Sequence changes in a nanobody against the universal stress protein UspA from Youngiibacter

A phenylalanine in a surface loop was the most distinctive feature of the site studied here. This aromatic residue lay beside an asparagine at the end of a helix, and several parts of the nanobody met around the pair. The target was the universal stress protein UspA from Youngiibacter, and the binder was a single-domain antibody (VHH). Nothing was measured at the bench: the structures were computed, and each effect was called from a structure prediction model's own assessment of the interface. Residues are numbered sequentially along each chain as shown, not by an antibody scheme.

Target sequence: MYKKILVATDGSDYSKRAFEVALEMAKRFQSELEILHVIQDYMKGESNVEVRITKEQVEAVSKEIMERTKGEADTGEISITTKTAFGYPASVIIEEANFGFDLVVMGTKGHGPWGGAIMGSVTQRVAGATVCPVLVVK

Starting nanobody sequence: QVQLQESGGGLVQAGGSLRLSCAASGTTYRIIFMGWYRQAPGKERELVAGINRNGRTNYADSVKSRFTISRDNAKNTVYLQMNSLKPEDTAVYYCAALINTPEANMYWGQGTQVTVSS

Here is the predicted structure of the unmutated complex.
């Protein structure tokens, strides 16, 4: 059923928990998993704009975020790809979801221990705009 | 502000062809994704075909090899060539466009009916 799962991450604990849920689903459904990190620099990736971030800097940030997201989770034999993109996070996530993904998994930026979660603005915008199902993990 | 004008729907016999087009206007922001979605009665809206600004495409499995999406970035227009149409392709087809903004707005057309008679 869920053949390809997109997990959005910013390296936060919320994102790590979202990845862990997505990984468990991927194991059960034998899904491919893509971990997407968006660097919020809307100038990067636009034609006609000078890019100030070197490839080495991008690779370093990406490696650190991906390592934090995966943590020590046992990925087993799941096919996991990683992708770093630039732009407005919600826009990039919605765009990527349109390319063969059956589920988007995201963390929430809720009110800590008070129980009532308020979704972060990126999560709200993705859930409101994409046709792809969205699973929000607390 | 953003307006999507769809055209090309209609009634066609099974095995026939239709070409849908959708022109976007009312924005100076880049449109990073355009696509065609469809919704048949009692079913959820599904992506039929999508294309981003760089020409990357995606198709629903049910339409692969029969439908072709293309895009004219200069005109902010997307086209869907639909060949070998089947009765199960009958649906309202919606054009959609994703604008590159912090709000991540997805804009939708009014929809155009495609009916494939057996």

The loop phenylalanine is target F99, and its neighbor is target N98. In the starting model, binder F33 (CDR1) and N52, R56 and N58 (all CDR2) lay against F99, and the N58 side chain also hydrogen-bonded to the backbone of N98. The helix before it offered A90, S91 and I94, along with the acidic residues E95 and E96. Binder I32 (CDR1) and L98 and A104 (CDR3) covered much of that helix, while R56 formed a salt bridge with E96 despite having the like-charged target K83 nearby. Further along CDR3, N100 and P102 rested against target Y88, a loop residue. Each variant below carried one change and was compared with the best design so far.

The first variant was P102→Y, in CDR3. Following this change, the complex was predicted to show severely impaired binding. P102 had rested against target Y88, but the model could not place Y102 with confidence, so no replacement contact could be read. Tyrosine is larger than proline and adds a polar hydroxyl, yet the contacts did not show which difference mattered. The starting design was kept.

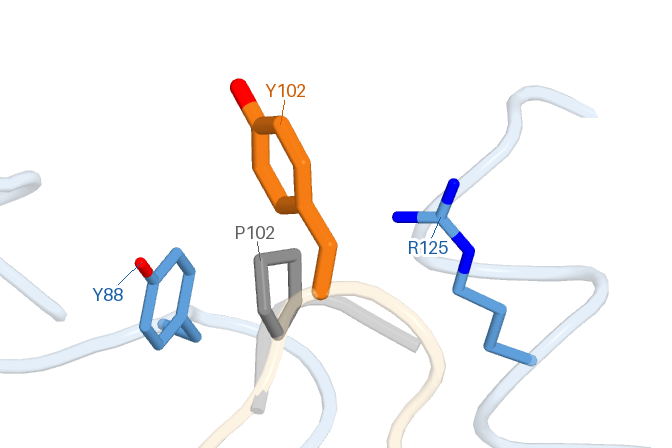
P102→Y in close-up, with the old binder side chain in gray, the new one in orange, and target residues Y88 and R125 in blue. Here and below, any dashes link polar atoms that lie close in one sampled model; the discussion ignores those that don't recur across predictions.

The next variant was F33→K, in CDR1. With it in place, the target was predicted to be engaged far worse than by the best design so far. F33 had lain against target N98 and F99, and K33 had no reliable modelled position. A likely reason is that lysine replaced an aromatic ring with a flexible, charged chain, which is poorly suited to covering F99. The change was dropped.

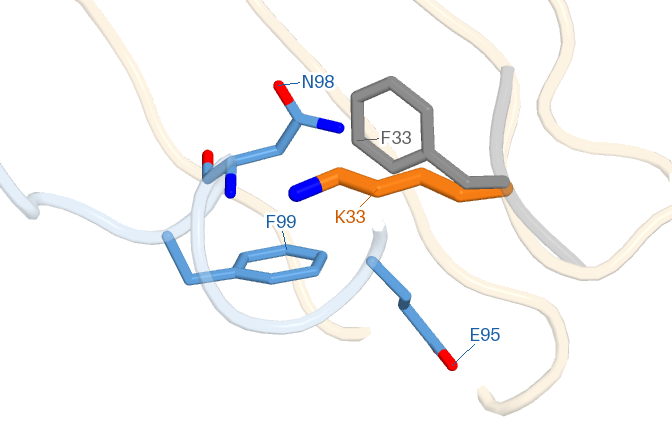
F33→K, laid onto the earlier design's pose, near target residues E95, N98 and F99.

M106→Q changed a CDR3 residue at the margin of the interface. With Q106 in place, the binder was predicted to outbind the best design so far, by a plain margin. M106 had made only slight contact with target I94, N98 and A129; Q106 touched I94 and A129 just as lightly. Elsewhere, the hydrogen bond from binder Y37 to N98 disappeared. These contacts did not explain the gain. Q106 was carried forward into every later variant.

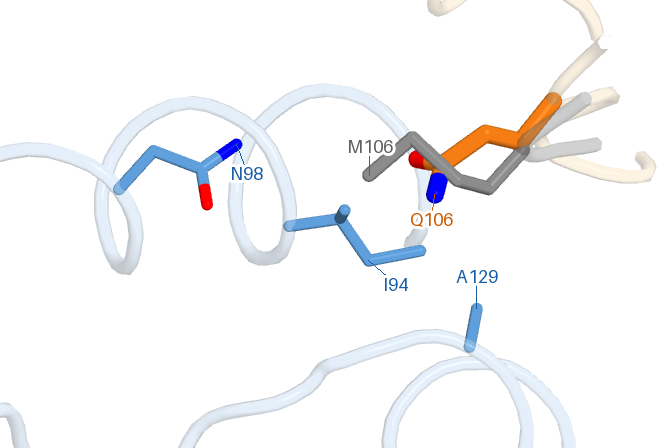
M106→Q in close-up, with target residues I94, N98 and A129.

L98→N, also in CDR3, came next. The change was predicted to hurt badly. L98 had sat against target I94 and the neighboring E95 on the helix, whereas N98 of the binder had no dependable placement. The probable cost was the loss of a greasy side chain beside I94, since asparagine is polar and covers such a surface less well. L98 was retained.

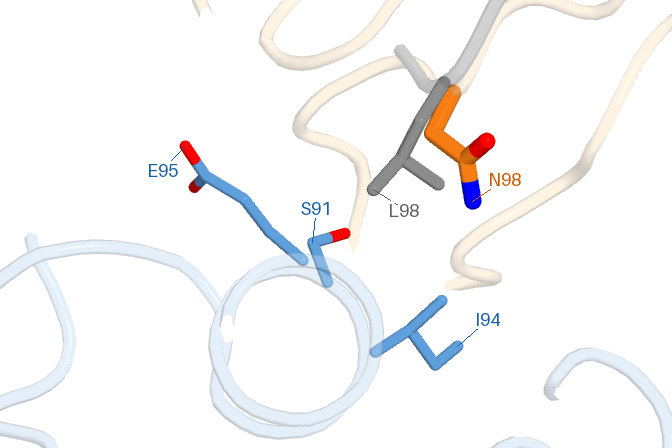
L98→N in close-up, with target residues S91, I94 and E95.

A104→F placed a large aromatic residue in CDR3. Introducing it was predicted to lower affinity for the target by a large amount. A104 had fitted against target A90 and S91, two small helix residues, and the model gave no trustworthy position for F104. The space beside this helix was probably too tight for the added bulk. A104 stayed.

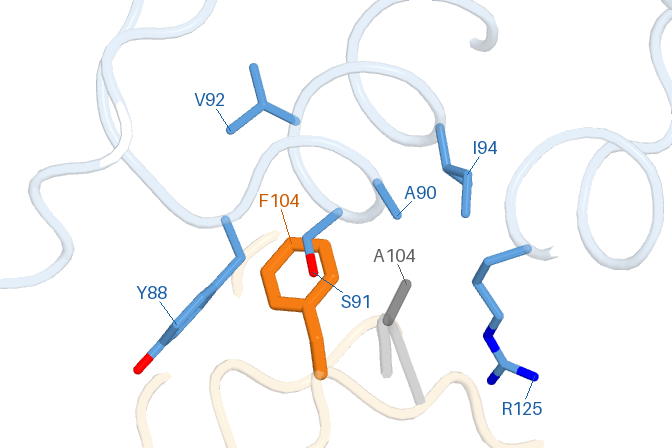
A104→F, laid onto the earlier design's pose, with target residues Y88, A90, S91, V92, I94 and R125.

T101→M altered the CDR3 residue whose backbone hydrogen-bonded to target S91. The change yielded a binder that, compared with the best design so far, was predicted to grip the target far less firmly. The modelled position of M101 was too uncertain to show whether that bond survived. Methionine has a backbone of its own, so the loss cannot be put down simply to a missing bonding group; its longer, nonpolar side chain may have fitted poorly. T101 was kept.

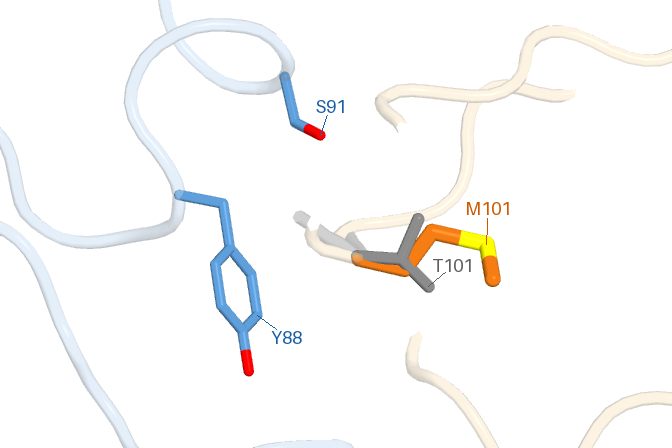
T101→M in close-up, with target residues Y88 and S91.

N58→Q lengthened a CDR2 side chain while keeping its amide. Following this change, the complex was predicted to show severely impaired binding. The N58 side chain had hydrogen-bonded to the backbone of target N98 and lain against F99; no confident contact could be assigned to Q58. Because the amide was preserved, the extra length was the more likely problem. N58 remained for the time being.

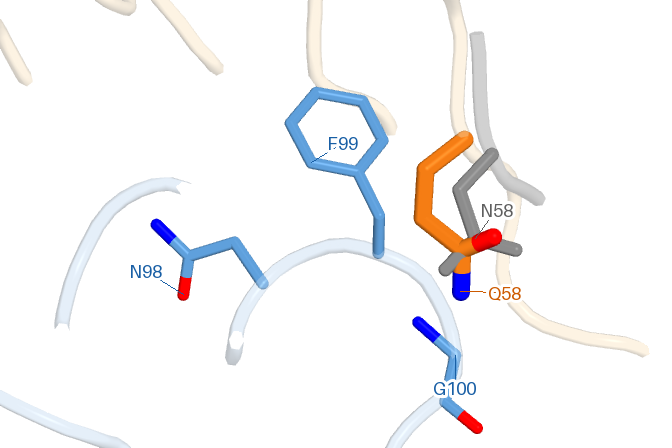
N58→Q in close-up, with target residues N98, F99 and G100.

A104→V tested a smaller enlargement in CDR3 than phenylalanine. With V104 in place, the target was predicted to be engaged far worse than by the best design so far. The contacts of A104 with target A90 and S91 had no dependable counterpart in the variant. Valine is only modestly bigger than alanine, which again suggested that room was short here. Alanine was kept.

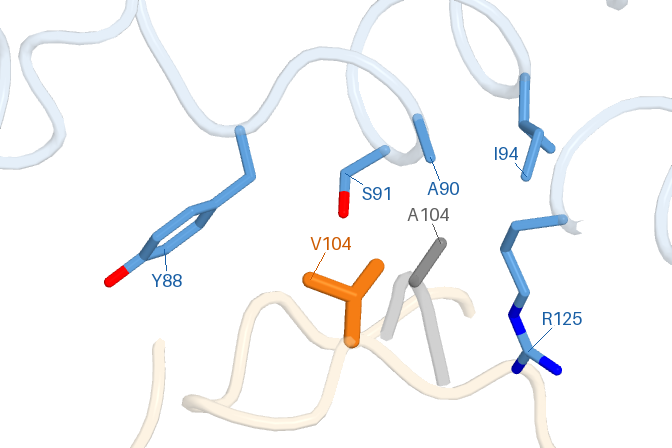
A104→V, laid onto the earlier design's pose, with target residues Y88, A90, S91, I94 and R125.

P102→V returned to the CDR3 proline with a compact, nonpolar replacement. The binder was predicted to underperform the best design so far by a wide margin. V102 still lay against target Y88, and its backbone gained a hydrogen bond to target R125. On contacts alone the variant looked no poorer at this position, so they did not explain the loss. P102 was retained.

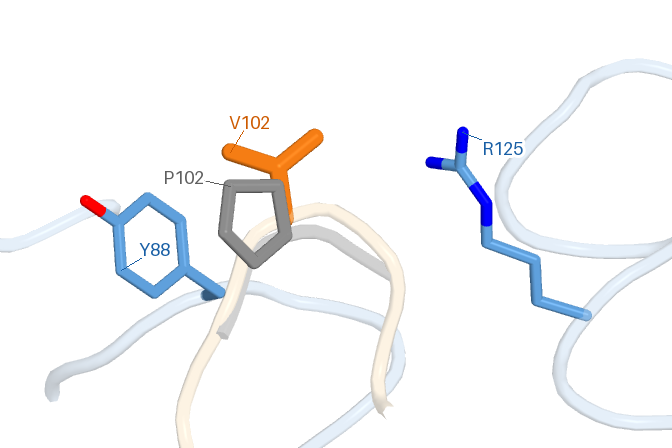
P102→V in close-up, with target residues Y88 and R125.

I32→H put a polar ring into CDR1. The change was predicted to hurt badly. I32 had touched target S91 and E95; H32 kept only the E95 contact. Binder Y37 regained a hydrogen bond to target N98, and binder W108 settled against target V131, but neither offset the predicted loss. Histidine was probably a poorer cover for the helix than the wholly nonpolar isoleucine. I32 stayed.

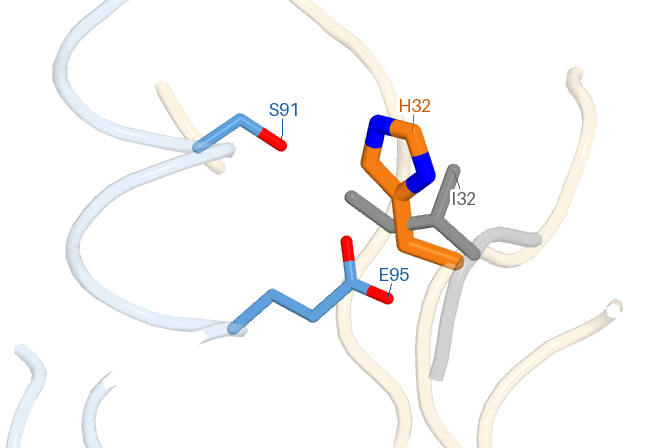
I32→H in close-up, with target residues S91 and E95.

N58→T revisited CDR2 with a short, branched side chain bearing a hydroxyl. Introducing it was predicted to raise affinity for the target, again by a plain margin. The T58 side chain kept the hydrogen bond to the backbone of target N98 and the contact with F99, and it also lay against N98 itself. Binder F33 gained contact with target E95. Threonine probably worked because it combined hydrogen-bonding ability with a compact shape. T58 joined Q106 in the best design so far.

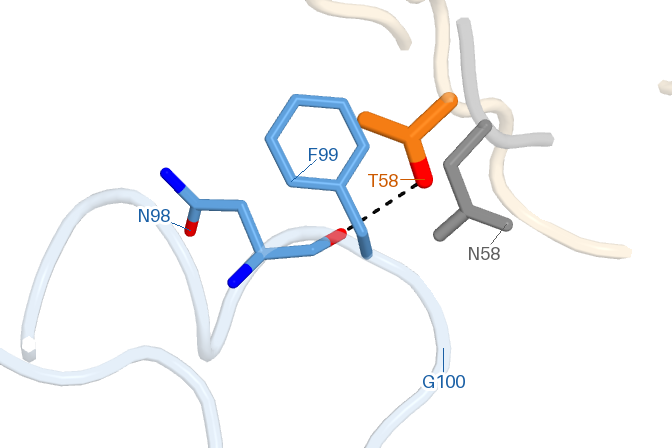
N58→T in close-up, with target residues N98, F99 and G100.

R56→T removed a positive charge from CDR2. The resulting binder, compared with the best design so far, was predicted to grip the target far less firmly. R56 had formed a salt bridge with target E96 and covered part of F99, although target K4 and K83 placed like charges nearby. T56 could not be positioned reliably. Losing the charge that paired with E96 was the likeliest cost, apparently outweighing any relief from the lysines. R56 was kept.

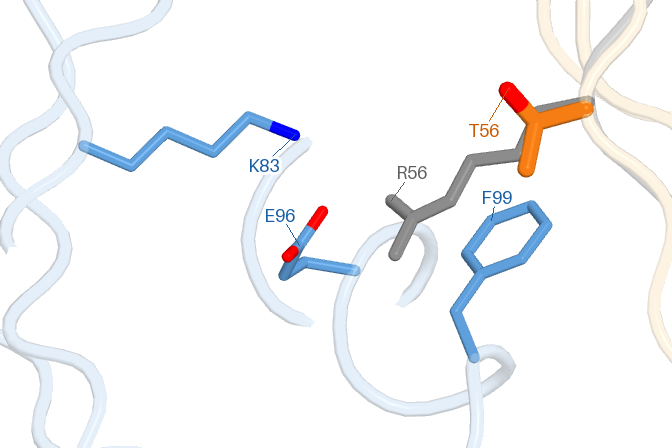
R56→T, laid onto the earlier design's pose, with target residues K83, E96 and F99.

N100→F exchanged a polar CDR3 side chain for an aromatic one. Following this change, the complex was predicted to show severely impaired binding. In the best design so far, the N100 side chain hydrogen-bonded to the backbone of target Y88. Phenylalanine's side chain cannot make such a bond, which probably contributed, but F100 had no settled position from which to judge more. N100 was retained.

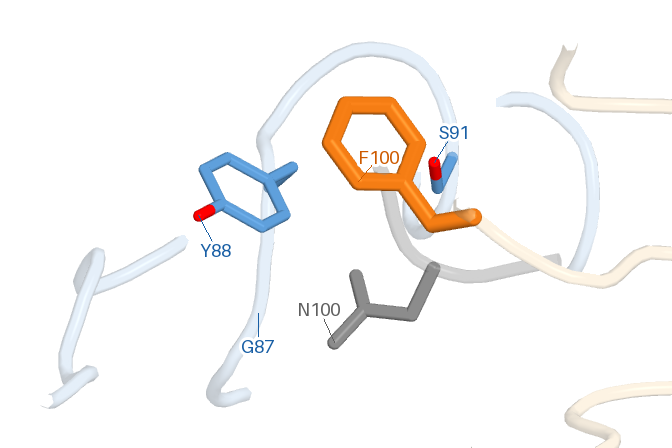
N100→F, laid onto the earlier design's pose, with target residues G87, Y88 and S91.

L98→T offered a smaller side chain at the CDR3 leucine. With it in place, the target was predicted to be engaged far worse than by the best design so far. The contacts of L98 with target I94 and E95 were not replaced by any lasting contact from T98, and binder T58 no longer lay against target N98. Like asparagine before it, threonine was more polar and less able to cover I94. Leucine stayed.

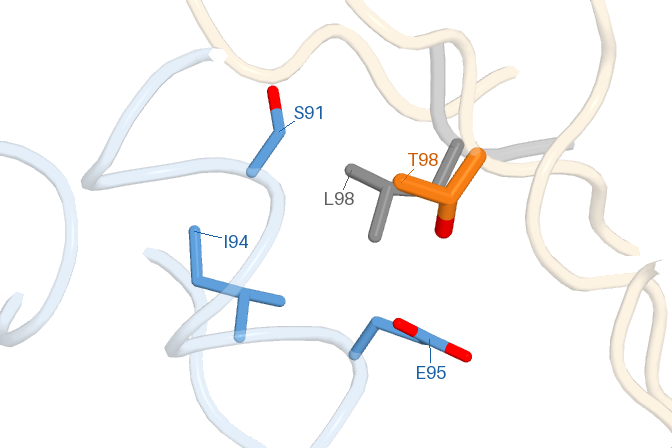
L98→T in close-up, with target residues S91, I94 and E95.

E103→D shortened an acidic CDR3 side chain without altering its charge. The binder was predicted to match the best design so far, with no clear difference. The backbone of residue 103 hydrogen-bonded to target R125 before and after, consistent with a small effect from the shorter side chain. The change was not carried forward.

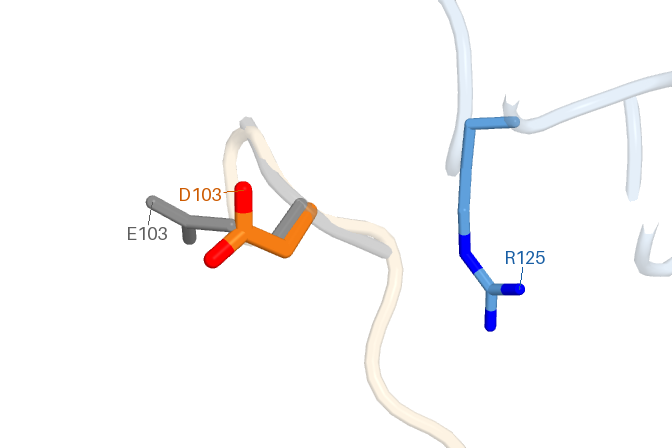
E103→D in close-up, with target residue R125.

F33→W kept an aromatic residue in CDR1 but enlarged it. The change was predicted to hurt badly. W33 still covered target N98 and F99 but lost contact with E95. Around it, binder T58 lost both its hydrogen bond to the N98 backbone and its contact with N98, and binder L47 also moved off N98. A new contact between binder N100 and target Y88 did not compensate. Tryptophan's extra size probably disturbed its neighbors. F33 was kept.

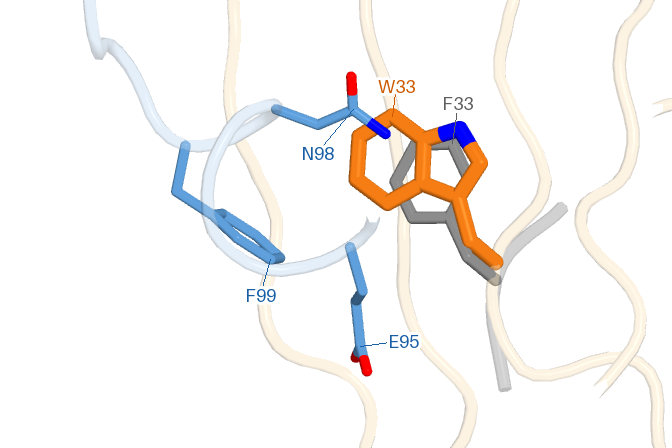
F33→W in close-up, with target residues E95, N98 and F99.

I32→Y placed a larger aromatic residue with a hydroxyl in CDR1. Introducing it was predicted to lower affinity for the target by a large amount. Y32 retained the contacts with target S91 and E95, and binder N52 and R53 both gained contact with E95, with the R53 side chain also hydrogen-bonding to the F86 backbone. Against this, binder F33 left E95, T58 left N98, and the backbone of binder I99 lost its hydrogen bond to S91. As with histidine, a ring carrying a polar group seemed to suit this position less well than isoleucine. I32 was retained.

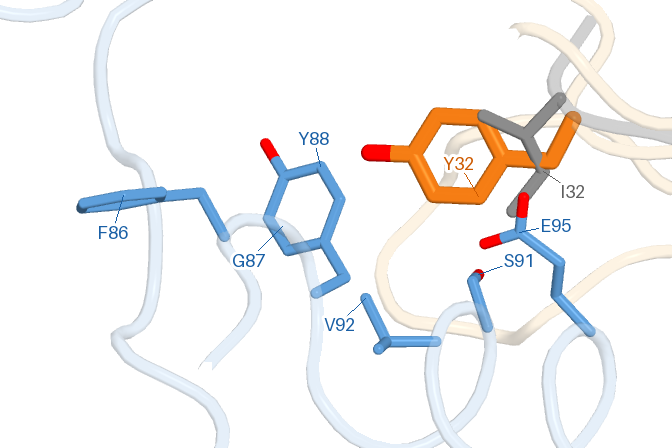
I32→Y in close-up, with target residues F86, G87, Y88, S91, V92 and E95.

The overall best design therefore carried M106→Q and N58→T, and it was predicted to bind far better than the starting nanobody. Its modelled interface was confident, but whether it binds in reality is unknown.

Final nanobody sequence: QVQLQESGGGLVQAGGSLRLSCAASGTTYRIIFMGWYRQAPGKERELVAGINRNGRTTYADSVKSRFTISRDNAKNTVYLQMNSLKPEDTAVYYCAALINTPEANQYWGQGTQVTVSS

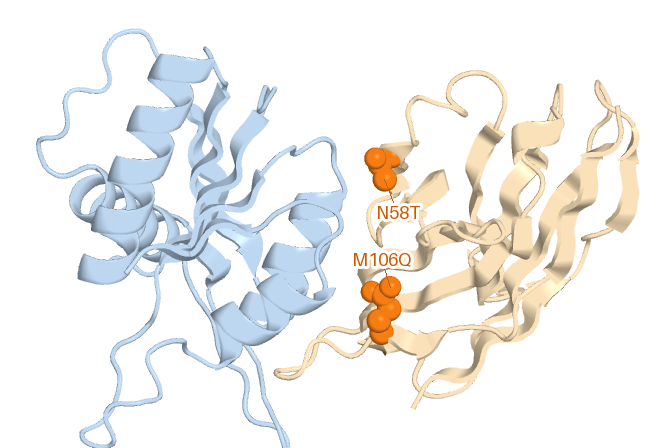
The whole final complex, with the target in pale blue, the binder in pale orange, and the side chains that differ from the start as orange spheres.

For this target, the predictions favored a binder that covers F99 and N98 while fitting closely along the neighboring helix. Position 33 favored phenylalanine: lysine lost the aromatic ring, and tryptophan was apparently too large. Position 58 favored a short side chain able to hydrogen-bond to the N98 backbone, with threonine ahead of asparagine and the longer glutamine far behind. Arginine at 56 was favored opposite E96, despite the nearby lysines. Along the helix, isoleucine at 32 and leucine at 98 were favored as nonpolar cover, and the polar replacements tried there were best avoided. Position 104 favored alanine, with even valine predicted to be costly. In the rest of CDR3, asparagine at 100, threonine at 101 and proline at 102 were favored over everything tried, though the reasons at 101 and 102 remained unclear. Position 103 tolerated either acidic residue, and glutamine at 106 was favored over methionine without a clear explanation from its contacts.